Changing a minibinder against a DUF1871 domain-containing protein

The target is a DUF1871 domain-containing protein from unclassified Eubacteriales.

Target sequence: MNNVKIIINEWDPIGVISYAPENTYDQEIKIVCKYLKDVSSTEQLAERIYETFVKQFGTNIFNKKSEECLSVASKIMSTIKM

Starting binder: PDLIEEVFEILEDIKGEVSEEDYRFALKKLEEIRNSKMSREKRIMFALAELGKIIDYLKPGLKNPEERKKKWKELKEKFEEENQ

A model of the two together, with the target as the first chain:
Amino acid sequence: MNNVKIIINEWDPIGVISYAPENTYDQEIKIVCKYLKDVSSTEQLAERIYETFVKQFGTNIFNKKSEECLSVASKIMSTIKM
Amino acid sequence: PDLIEEVFEILEDIKGEVSEEDYRFALKKLEEIRNSKMSREKRIMFALAELGKIIDYLKPGLKNPEERKKKWKELKEKFEEENQ
Repeated sequence: MNNVKIIINEWDPIGVISYAPENTYDQEIKIVCKYLKDVSSTEQLAERIYETFVKQFGTNIFNKKSEECLSVASKIMSTIKM
Repeated sequence: PDLIEEVFEILEDIKGEVSEEDYRFALKKLEEIRNSKMSREKRIMFALAELGKIIDYLKPGLKNPEERKKKWKELKEKFEEENQ
């Protein structure tokens, strides 16, 4: 799922990718890729993305809202052609 | 020593070289990372990344910016070795 990694790294929700290893979000990317097999909608994927980042970083560090996660989910879904 | 404490040591070393406002802002950002609910490994990773951004932001005022960047790179390499 190279496209998911590209999209999440470009999104860079914590704002550190230029100073951090390329694999900075790989744990989150792996979790999101697992959800892709089971999601039925862009909205469901967005919810899973939000939950993943909140669980991994907490809301003090990950301060993006679910609307932003919907935009990211839409990009991911468009690359998969489901 | 813990790698995250080494990050704070580098910031403390520049305290007298920058404005009090800039130092306090940088310290606040690093403290938010240290006090977060992230795992130890994520806290170190993001503290290192944030320190790199801080050094570049403050670079015009630093007496030895290359030395600060070298220390930062050494810590980043230590972290990467521990997480392979």

All structures and binding outcomes here are computed predictions, not measurements.

1. Changing the binder's serine 36 to valine and glycine 52 to leucine gives a design that comes out behind in the prediction. Ser36, in the loop before helix 3, only grazes the target's Ile61, and Gly52, in helix 3, only grazes its Tyr19. With both made greasier, the model cannot place the binder confidently, so contacts don't show which is responsible. The starting design remains the baseline.

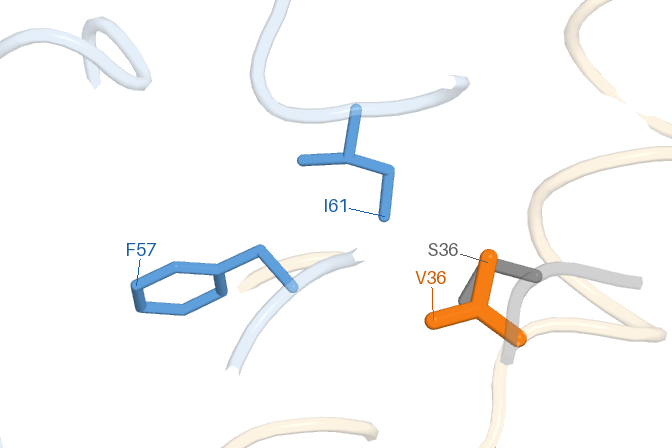
Serine 36 to valine near target Phe57 and Ile61, with the old side chain gray, the new one orange and target residues blue. Throughout, dashed lines are the polar contacts of just the one model drawn; only those that persist from model to model count as bonds in the text.

2. With lysine 37 to proline in that loop and lysine 42 to arginine in helix 3, the design is predicted to bind much more tightly. Lys37 has no stable partner, whereas proline rests against the target's Phe57. Arg42 keeps the lysine's hydrogen bond to target Gln27, salt bridge to Glu28 and packing on Phe57. It also packs against Gln27 and adds hydrogen bonds to Gln56 and the Thr24 backbone, although binder Glu80 leaves target Pro21. Proline may stiffen the loop, and arginine's broad tip can serve several acceptors at once. The pair shares the credit and becomes the baseline.

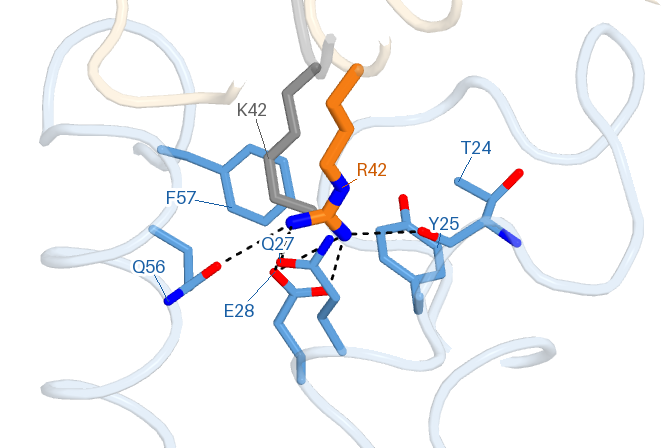
Lysine 42 to arginine, with target Thr24, Tyr25, Gln27, Glu28, Gln56 and Phe57.

3. Alanine 49 to tyrosine plus lysine 53 to glutamate, both in helix 3, is strongly disfavored by the calculation. Ala49 sits against the target's Val16 and Tyr19, and tyrosine extends this to Ala20 and Pro21. Glu53 still touches Tyr19 and adds Val16, but trades the lysine's hydrogen bond to the Gly15 backbone for one to the Ser18 backbone. Crowding at 49 or charge reversal at 53 could outweigh the extra contact.

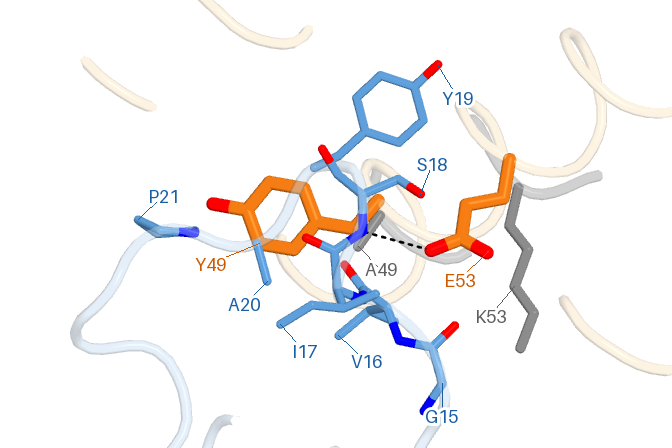
Alanine 49 to tyrosine and lysine 53 to glutamate, beside the target stretch from Gly15 to Pro21.

4. On its own, proline 37 to tyrosine is expected to hurt a great deal. The loop proline lies on the target's Phe57, but tyrosine finds no lasting contact, and binder Arg42 loses its hydrogen bond to target Gln56. An aromatic partner might seem natural for phenylalanine, yet proline's compact ring and restricted backbone appear to suit this spot better.

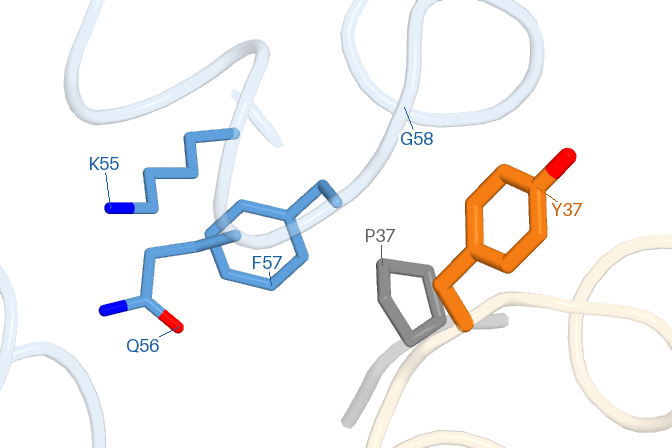
Proline 37 to tyrosine, with target Lys55, Gln56, Phe57 and Gly58.

5. Changing phenylalanine 46 to glutamine in helix 3 makes the design far less likely to bind, by the model. The ring nestles among the target's Ile14, Val16, Thr24 and Phe57, a mostly nonpolar patch. With glutamine, no reliable arrangement of the complex emerges. A flexible polar amide is probably a poor replacement for that broad hydrophobic face.

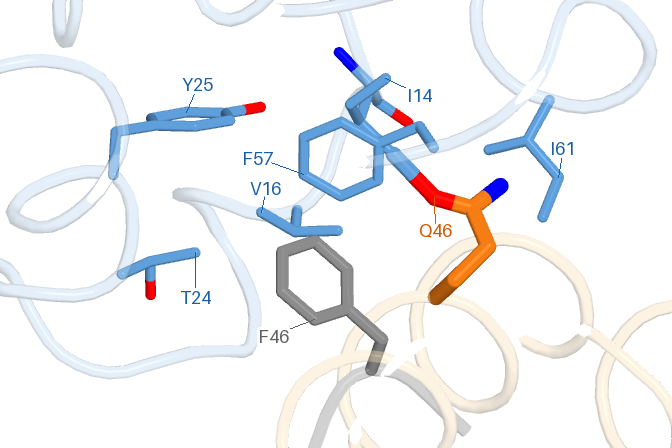
Phenylalanine 46 to glutamine, with target Ile14, Val16, Thr24, Tyr25, Phe57 and Ile61.

6. Arginine 42 to serine, also in helix 3, comes out far behind in the prediction. Arginine ties together the target's Thr24 backbone, Gln27, Glu28 and Gln56 while leaning on Phe57. Serine is short and uncharged, so it presumably cannot span that network, and the binder's placement becomes uncertain. As a lone change, this shows how much the prediction depends on Arg42.

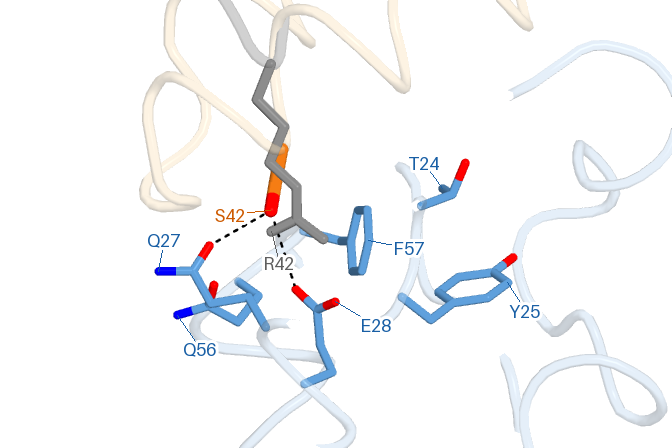
Arginine 42 to serine, with target Thr24, Gln27, Glu28, Gln56 and Phe57.

7. This design combines proline 37 to glycine in the loop with alanine 49 to methionine in helix 3, and is predicted to bind much more weakly. In the baseline, Pro37 meets the target's Phe57 and Ala49 meets its Val16 and Tyr19. The variant has no dependable binding geometry to inspect. Glycine may loosen the loop and methionine may crowd the helix, but their effects cannot be separated.

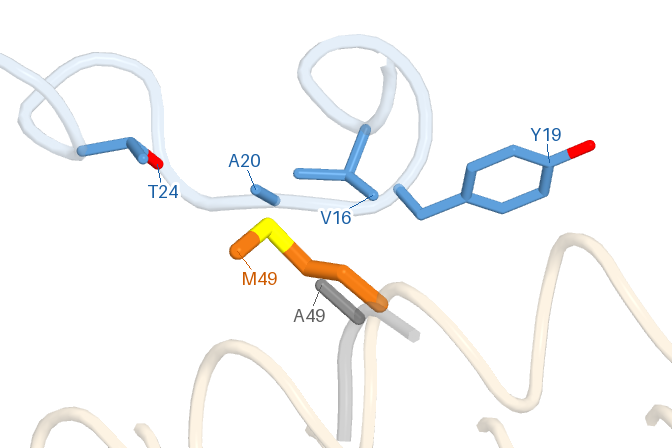
Alanine 49 to methionine, with target Val16, Tyr19, Ala20 and Thr24.

8. The calculation heavily disfavors arginine 42 to leucine together with methionine 45 to serine, a turn apart on helix 3. Leucine can supply neither arginine's hydrogen bonds nor its salt bridge to the target's Glu28. Serine offers little of the nonpolar surface that Met45 lays over target Pro21 and Thr24. Either loss might explain why the model settles on no convincing complex.

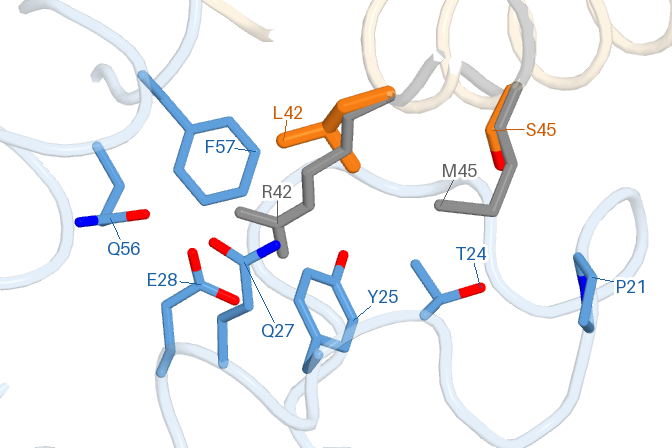
Arginine 42 to leucine and methionine 45 to serine, laid onto the earlier design's pose near target Pro21, Thr24, Gln27 and Glu28.

9. Pairing arginine 42 to serine with alanine 49 to tryptophan in helix 3 leaves the design much less likely to bind, by the model. Arginine's polar network is given up, and a bulky ring replaces the methyl facing the target's Val16 and Tyr19. The binder again cannot be positioned with confidence. Ser42 does that alone in design 6, so all we learn about tryptophan is that it provides no rescue.

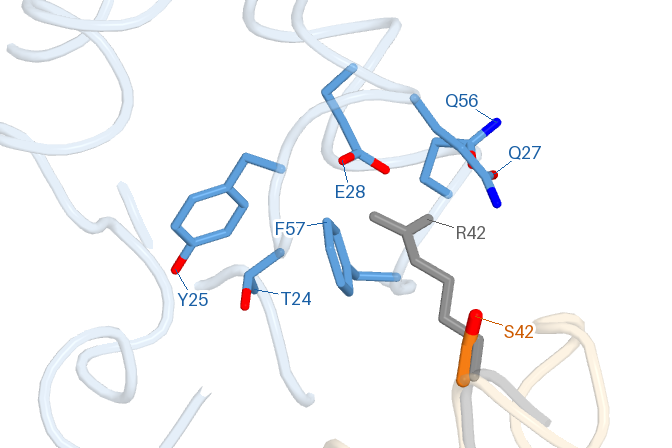
Arginine 42 to serine, laid onto the earlier design's pose near target Thr24, Gln27, Glu28 and Gln56.

10. Methionine 38 to glutamate in the loop, with phenylalanine 46 to leucine in helix 3, is expected to hurt badly. Both original residues touch the target's Phe57, and the variant yields no trustworthy pose. Glutamate would bring a charge to a hydrophobic contact, while leucine may underfill the patch around target Ile14 and Val16. This pairing doesn't tell us whether Leu46 alone would be tolerated.

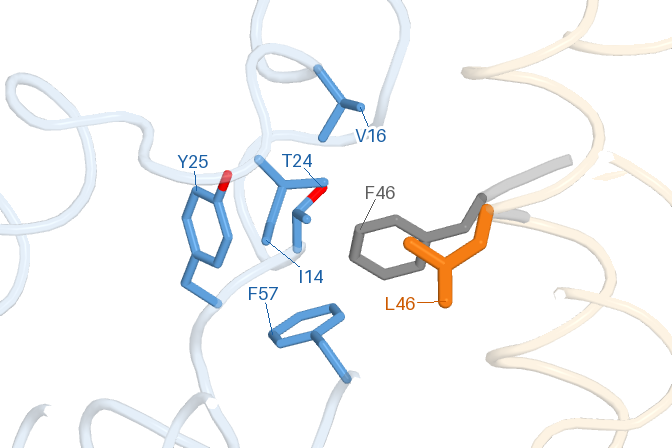
Phenylalanine 46 to leucine, with target Ile14, Val16, Thr24, Tyr25 and Phe57.

11. With glutamate 32 to threonine in helix 2 and arginine 42 to lysine in helix 3, the design falls well behind in the prediction. Glu32 only brushes the target's Asn60 and Ile61, whereas threonine packs against Ile61, and binder Lys76 gains a hydrogen bond to the target's Tyr19 backbone. Lys42 retains the Glu28 salt bridge and Phe57 contact but loses the hydrogen bonds to target Thr24, Gln27 and Gln56. This suggests that positive charge alone is insufficient at 42, though threonine may contribute to the drop.

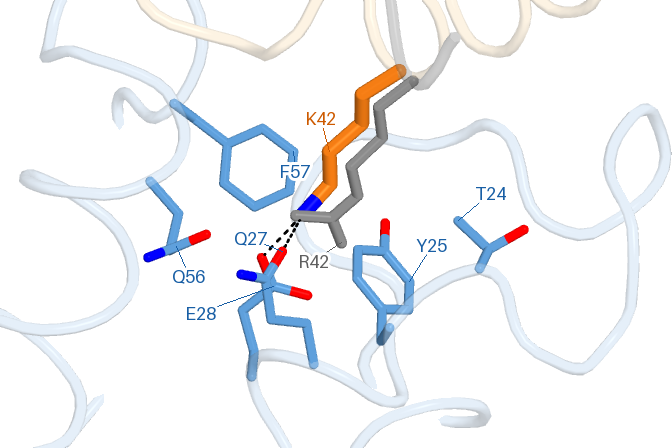
Arginine 42 to lysine, with target Thr24, Gln27, Glu28, Gln56 and Phe57.

12. Glutamate 32 to asparagine, alone in helix 2, is favored by the calculation. Where glutamate skims the target's Asn60 and Ile61, asparagine settles against Asn60. A shorter, neutral amide plausibly fits this edge of the site better, though no new hydrogen bond appears. This design becomes the baseline.

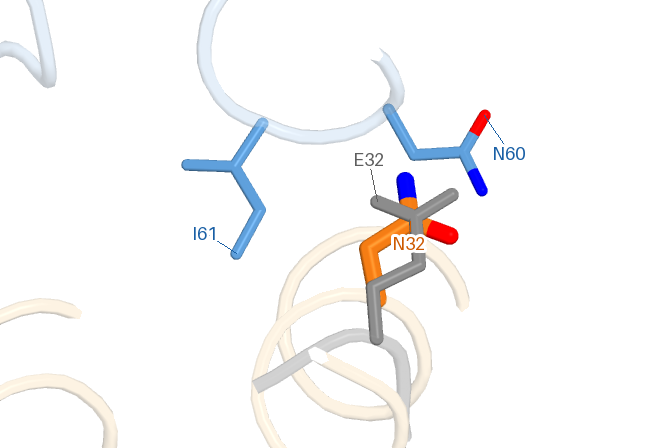
Glutamate 32 to asparagine, with target Asn60 and Ile61.

13. The design carrying phenylalanine 46 to aspartate is predicted to bind far more weakly. In the current baseline, this helix 3 ring touches the target's Tyr25 as well as Ile14, Val16, Thr24 and Phe57. Aspartate leaves the model unsure where the binder goes, probably because it removes that packing and would require burying a charge.

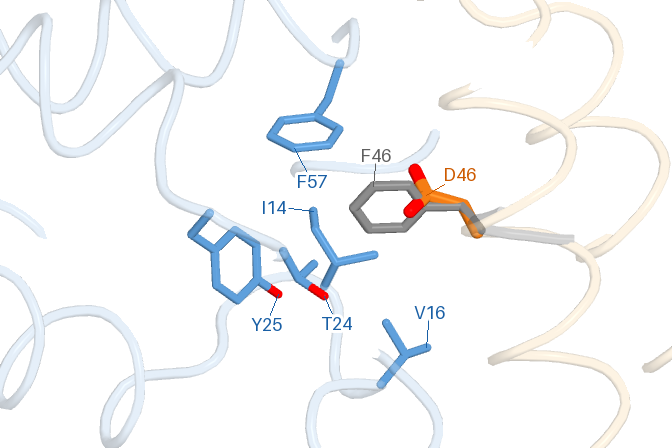
Phenylalanine 46 to aspartate, laid onto the earlier design's pose among target Ile14, Val16, Thr24, Tyr25 and Phe57.

14. Changing arginine 68 to leucine in helix 4 leaves predicted binding about the same. Neither side chain makes lasting contact with the target, which fits the indifference to swapping a charge for a hydrophobic group. The baseline keeps Arg68.

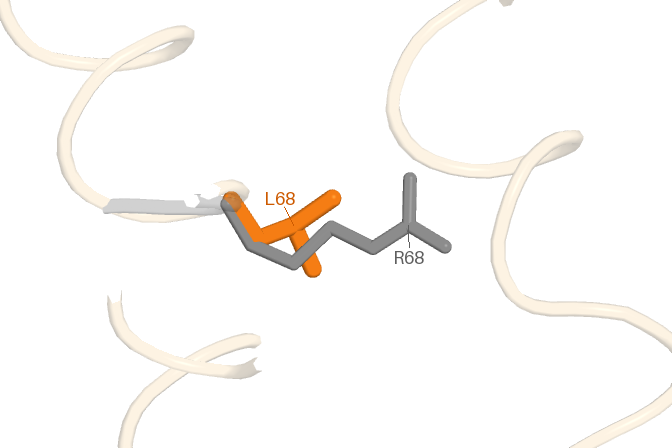
Arginine 68 to leucine, with no target residue close enough to be drawn.

15. Proline 37 to valine in the loop, plus arginine 42 to glutamine in helix 3, is strongly disfavored by the calculation. Proline now covers the target's Phe57 and Gly58, while valine reaches only Phe57. Gln42 keeps the hydrogen bond to target Gln27 but loses the Glu28 salt bridge and the bond to the Thr24 backbone. Binder Ser36 and Met38 pick up target Ile61, while binder Asn32 leaves Asn60. The new packing apparently cannot make up for these losses.

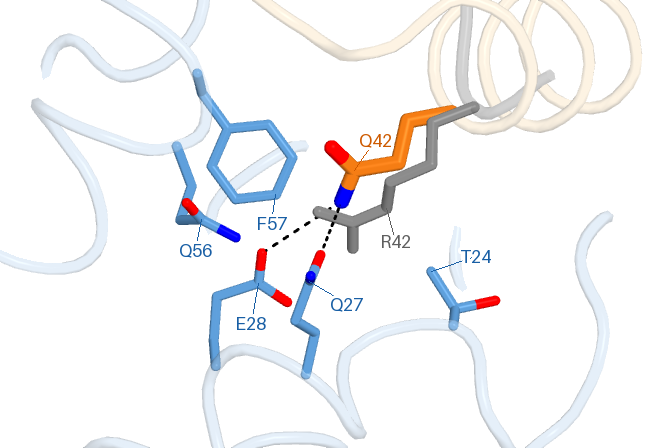
Arginine 42 to glutamine, with target Thr24, Gln27, Glu28, Gln56 and Phe57.

16. By the model, phenylalanine 46 to serine with glycine 52 to glutamine, both in helix 3, makes binding much less likely. Serine removes the ring from the target's hydrophobic patch, and glutamine adds bulk where glycine hardly reaches target Tyr19. No credible complex results. The other polar replacements at 46 suggest that serine could account for this, leaving glutamine's effect unknown.

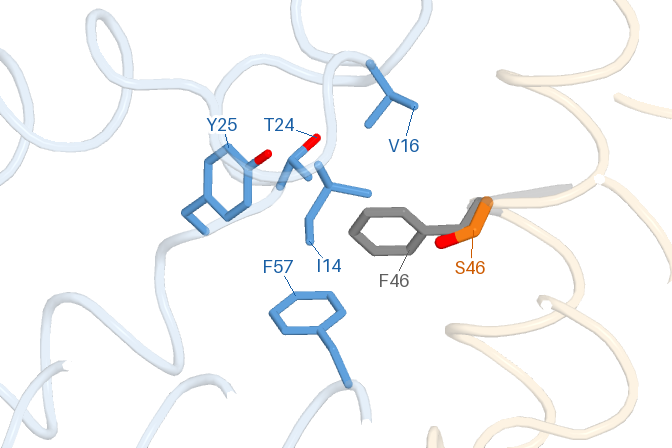
Phenylalanine 46 to serine, with target Ile14, Val16, Thr24, Tyr25 and Phe57.

17. Methionine 38 to leucine in the loop, with glycine 61 to aspartate in helix 3, comes out ahead in the prediction. Leucine preserves methionine's packing on the target's Phe57, the binder's position 61 has no regular partner before or after, and binder Ala49 gains contact with target Ala20. A less flexible side chain at 38 or a steadier helix without glycine might help, but the contacts don't settle it. Both changes enter the baseline.

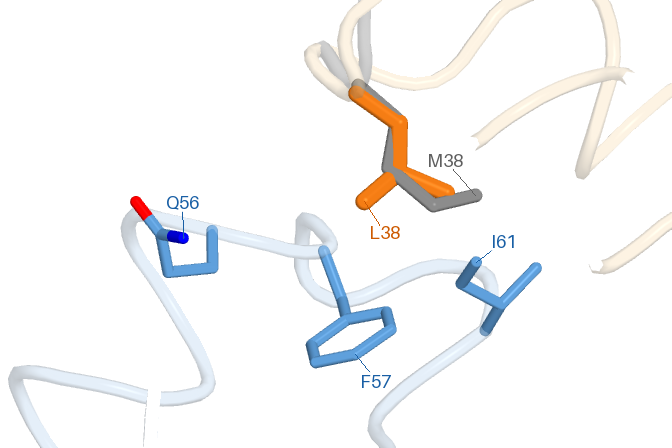
Methionine 38 to leucine, with target Gln56, Phe57 and Ile61.

18. Alanine 49 to phenylalanine and lysine 53 to leucine, both in helix 3, are together expected to hurt considerably. Phe49 adds the target's Pro21 to alanine's partners. Leu53 packs against target Val16 and Tyr19 but cannot make lysine's hydrogen bond to the Gly15 backbone. Although binder Lys69 gains a hydrogen bond to Tyr19, binder Met45 loses target Pro21 and Thr24, and Phe46 loses target Tyr25. The larger ring may be levering the helix away, although the change at 53 could also be responsible.

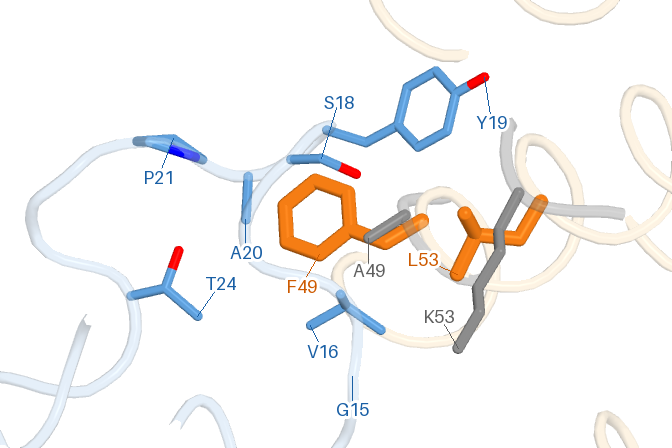
Alanine 49 to phenylalanine and lysine 53 to leucine, with target Gly15, Val16, Tyr19, Ala20, Pro21 and Thr24.

The best overall is design 17, which has a confidently modelled interface and is predicted to bind much more tightly than the start. It carries glutamate 32 to asparagine, lysine 37 to proline, methionine 38 to leucine, lysine 42 to arginine and glycine 61 to aspartate.

Final binder: PDLIEEVFEILEDIKGEVSEEDYRFALKKLENIRNSPLSRERRIMFALAELGKIIDYLKPDLKNPEERKKKWKELKEKFEEENQ

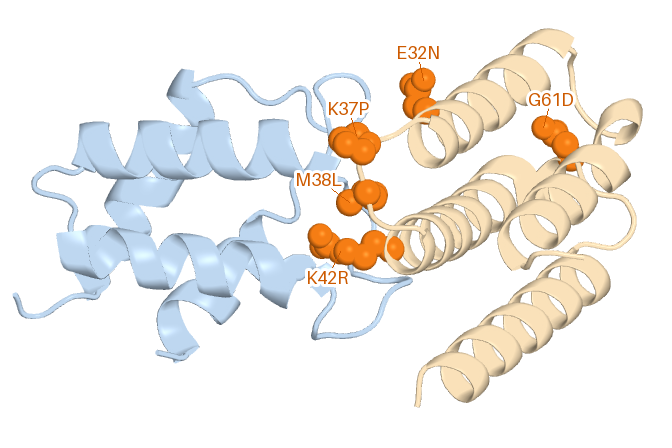
The whole final complex, with the target pale blue, the binder pale orange and side chains that differ from the start as orange spheres.

For this target, the predictions favor a binder anchored by Arg42 and Phe46 on helix 3. Position 42 calls for a long, positive side chain that can pair with the target's Glu28 while hydrogen bonding to Gln27 and the Thr24 backbone. Position 46 calls for a large hydrophobic ring against target Ile14, Val16, Thr24, Tyr25 and Phe57. Next to these, the favored loop puts Pro37 and Leu38 on the target's Phe57, and helix 2 offers a small neutral amide, Asn32, to target Asn60, with Ile33 against target Ile61.

The favored designs also keep Met45 over the target's Pro21 and Thr24, a small Ala49 against its Val16, Tyr19 and Ala20, and Lys53 bonded to its Gly15 backbone. Binder Asp56 hydrogen bonds to target Tyr19 and Trp72 packs against it, though neither is varied here.

The predictions argue most directly against polar or charged residues at 46, serine at 42 and tyrosine at 37. Other replacements for Arg42, bulk at 49 or 52 and loss of Lys53 also look unfavorable, but they appear only alongside other changes. Extra contact is a poor guide by itself, since large rings at 49 touch more of the target in designs predicted to bind much more weakly.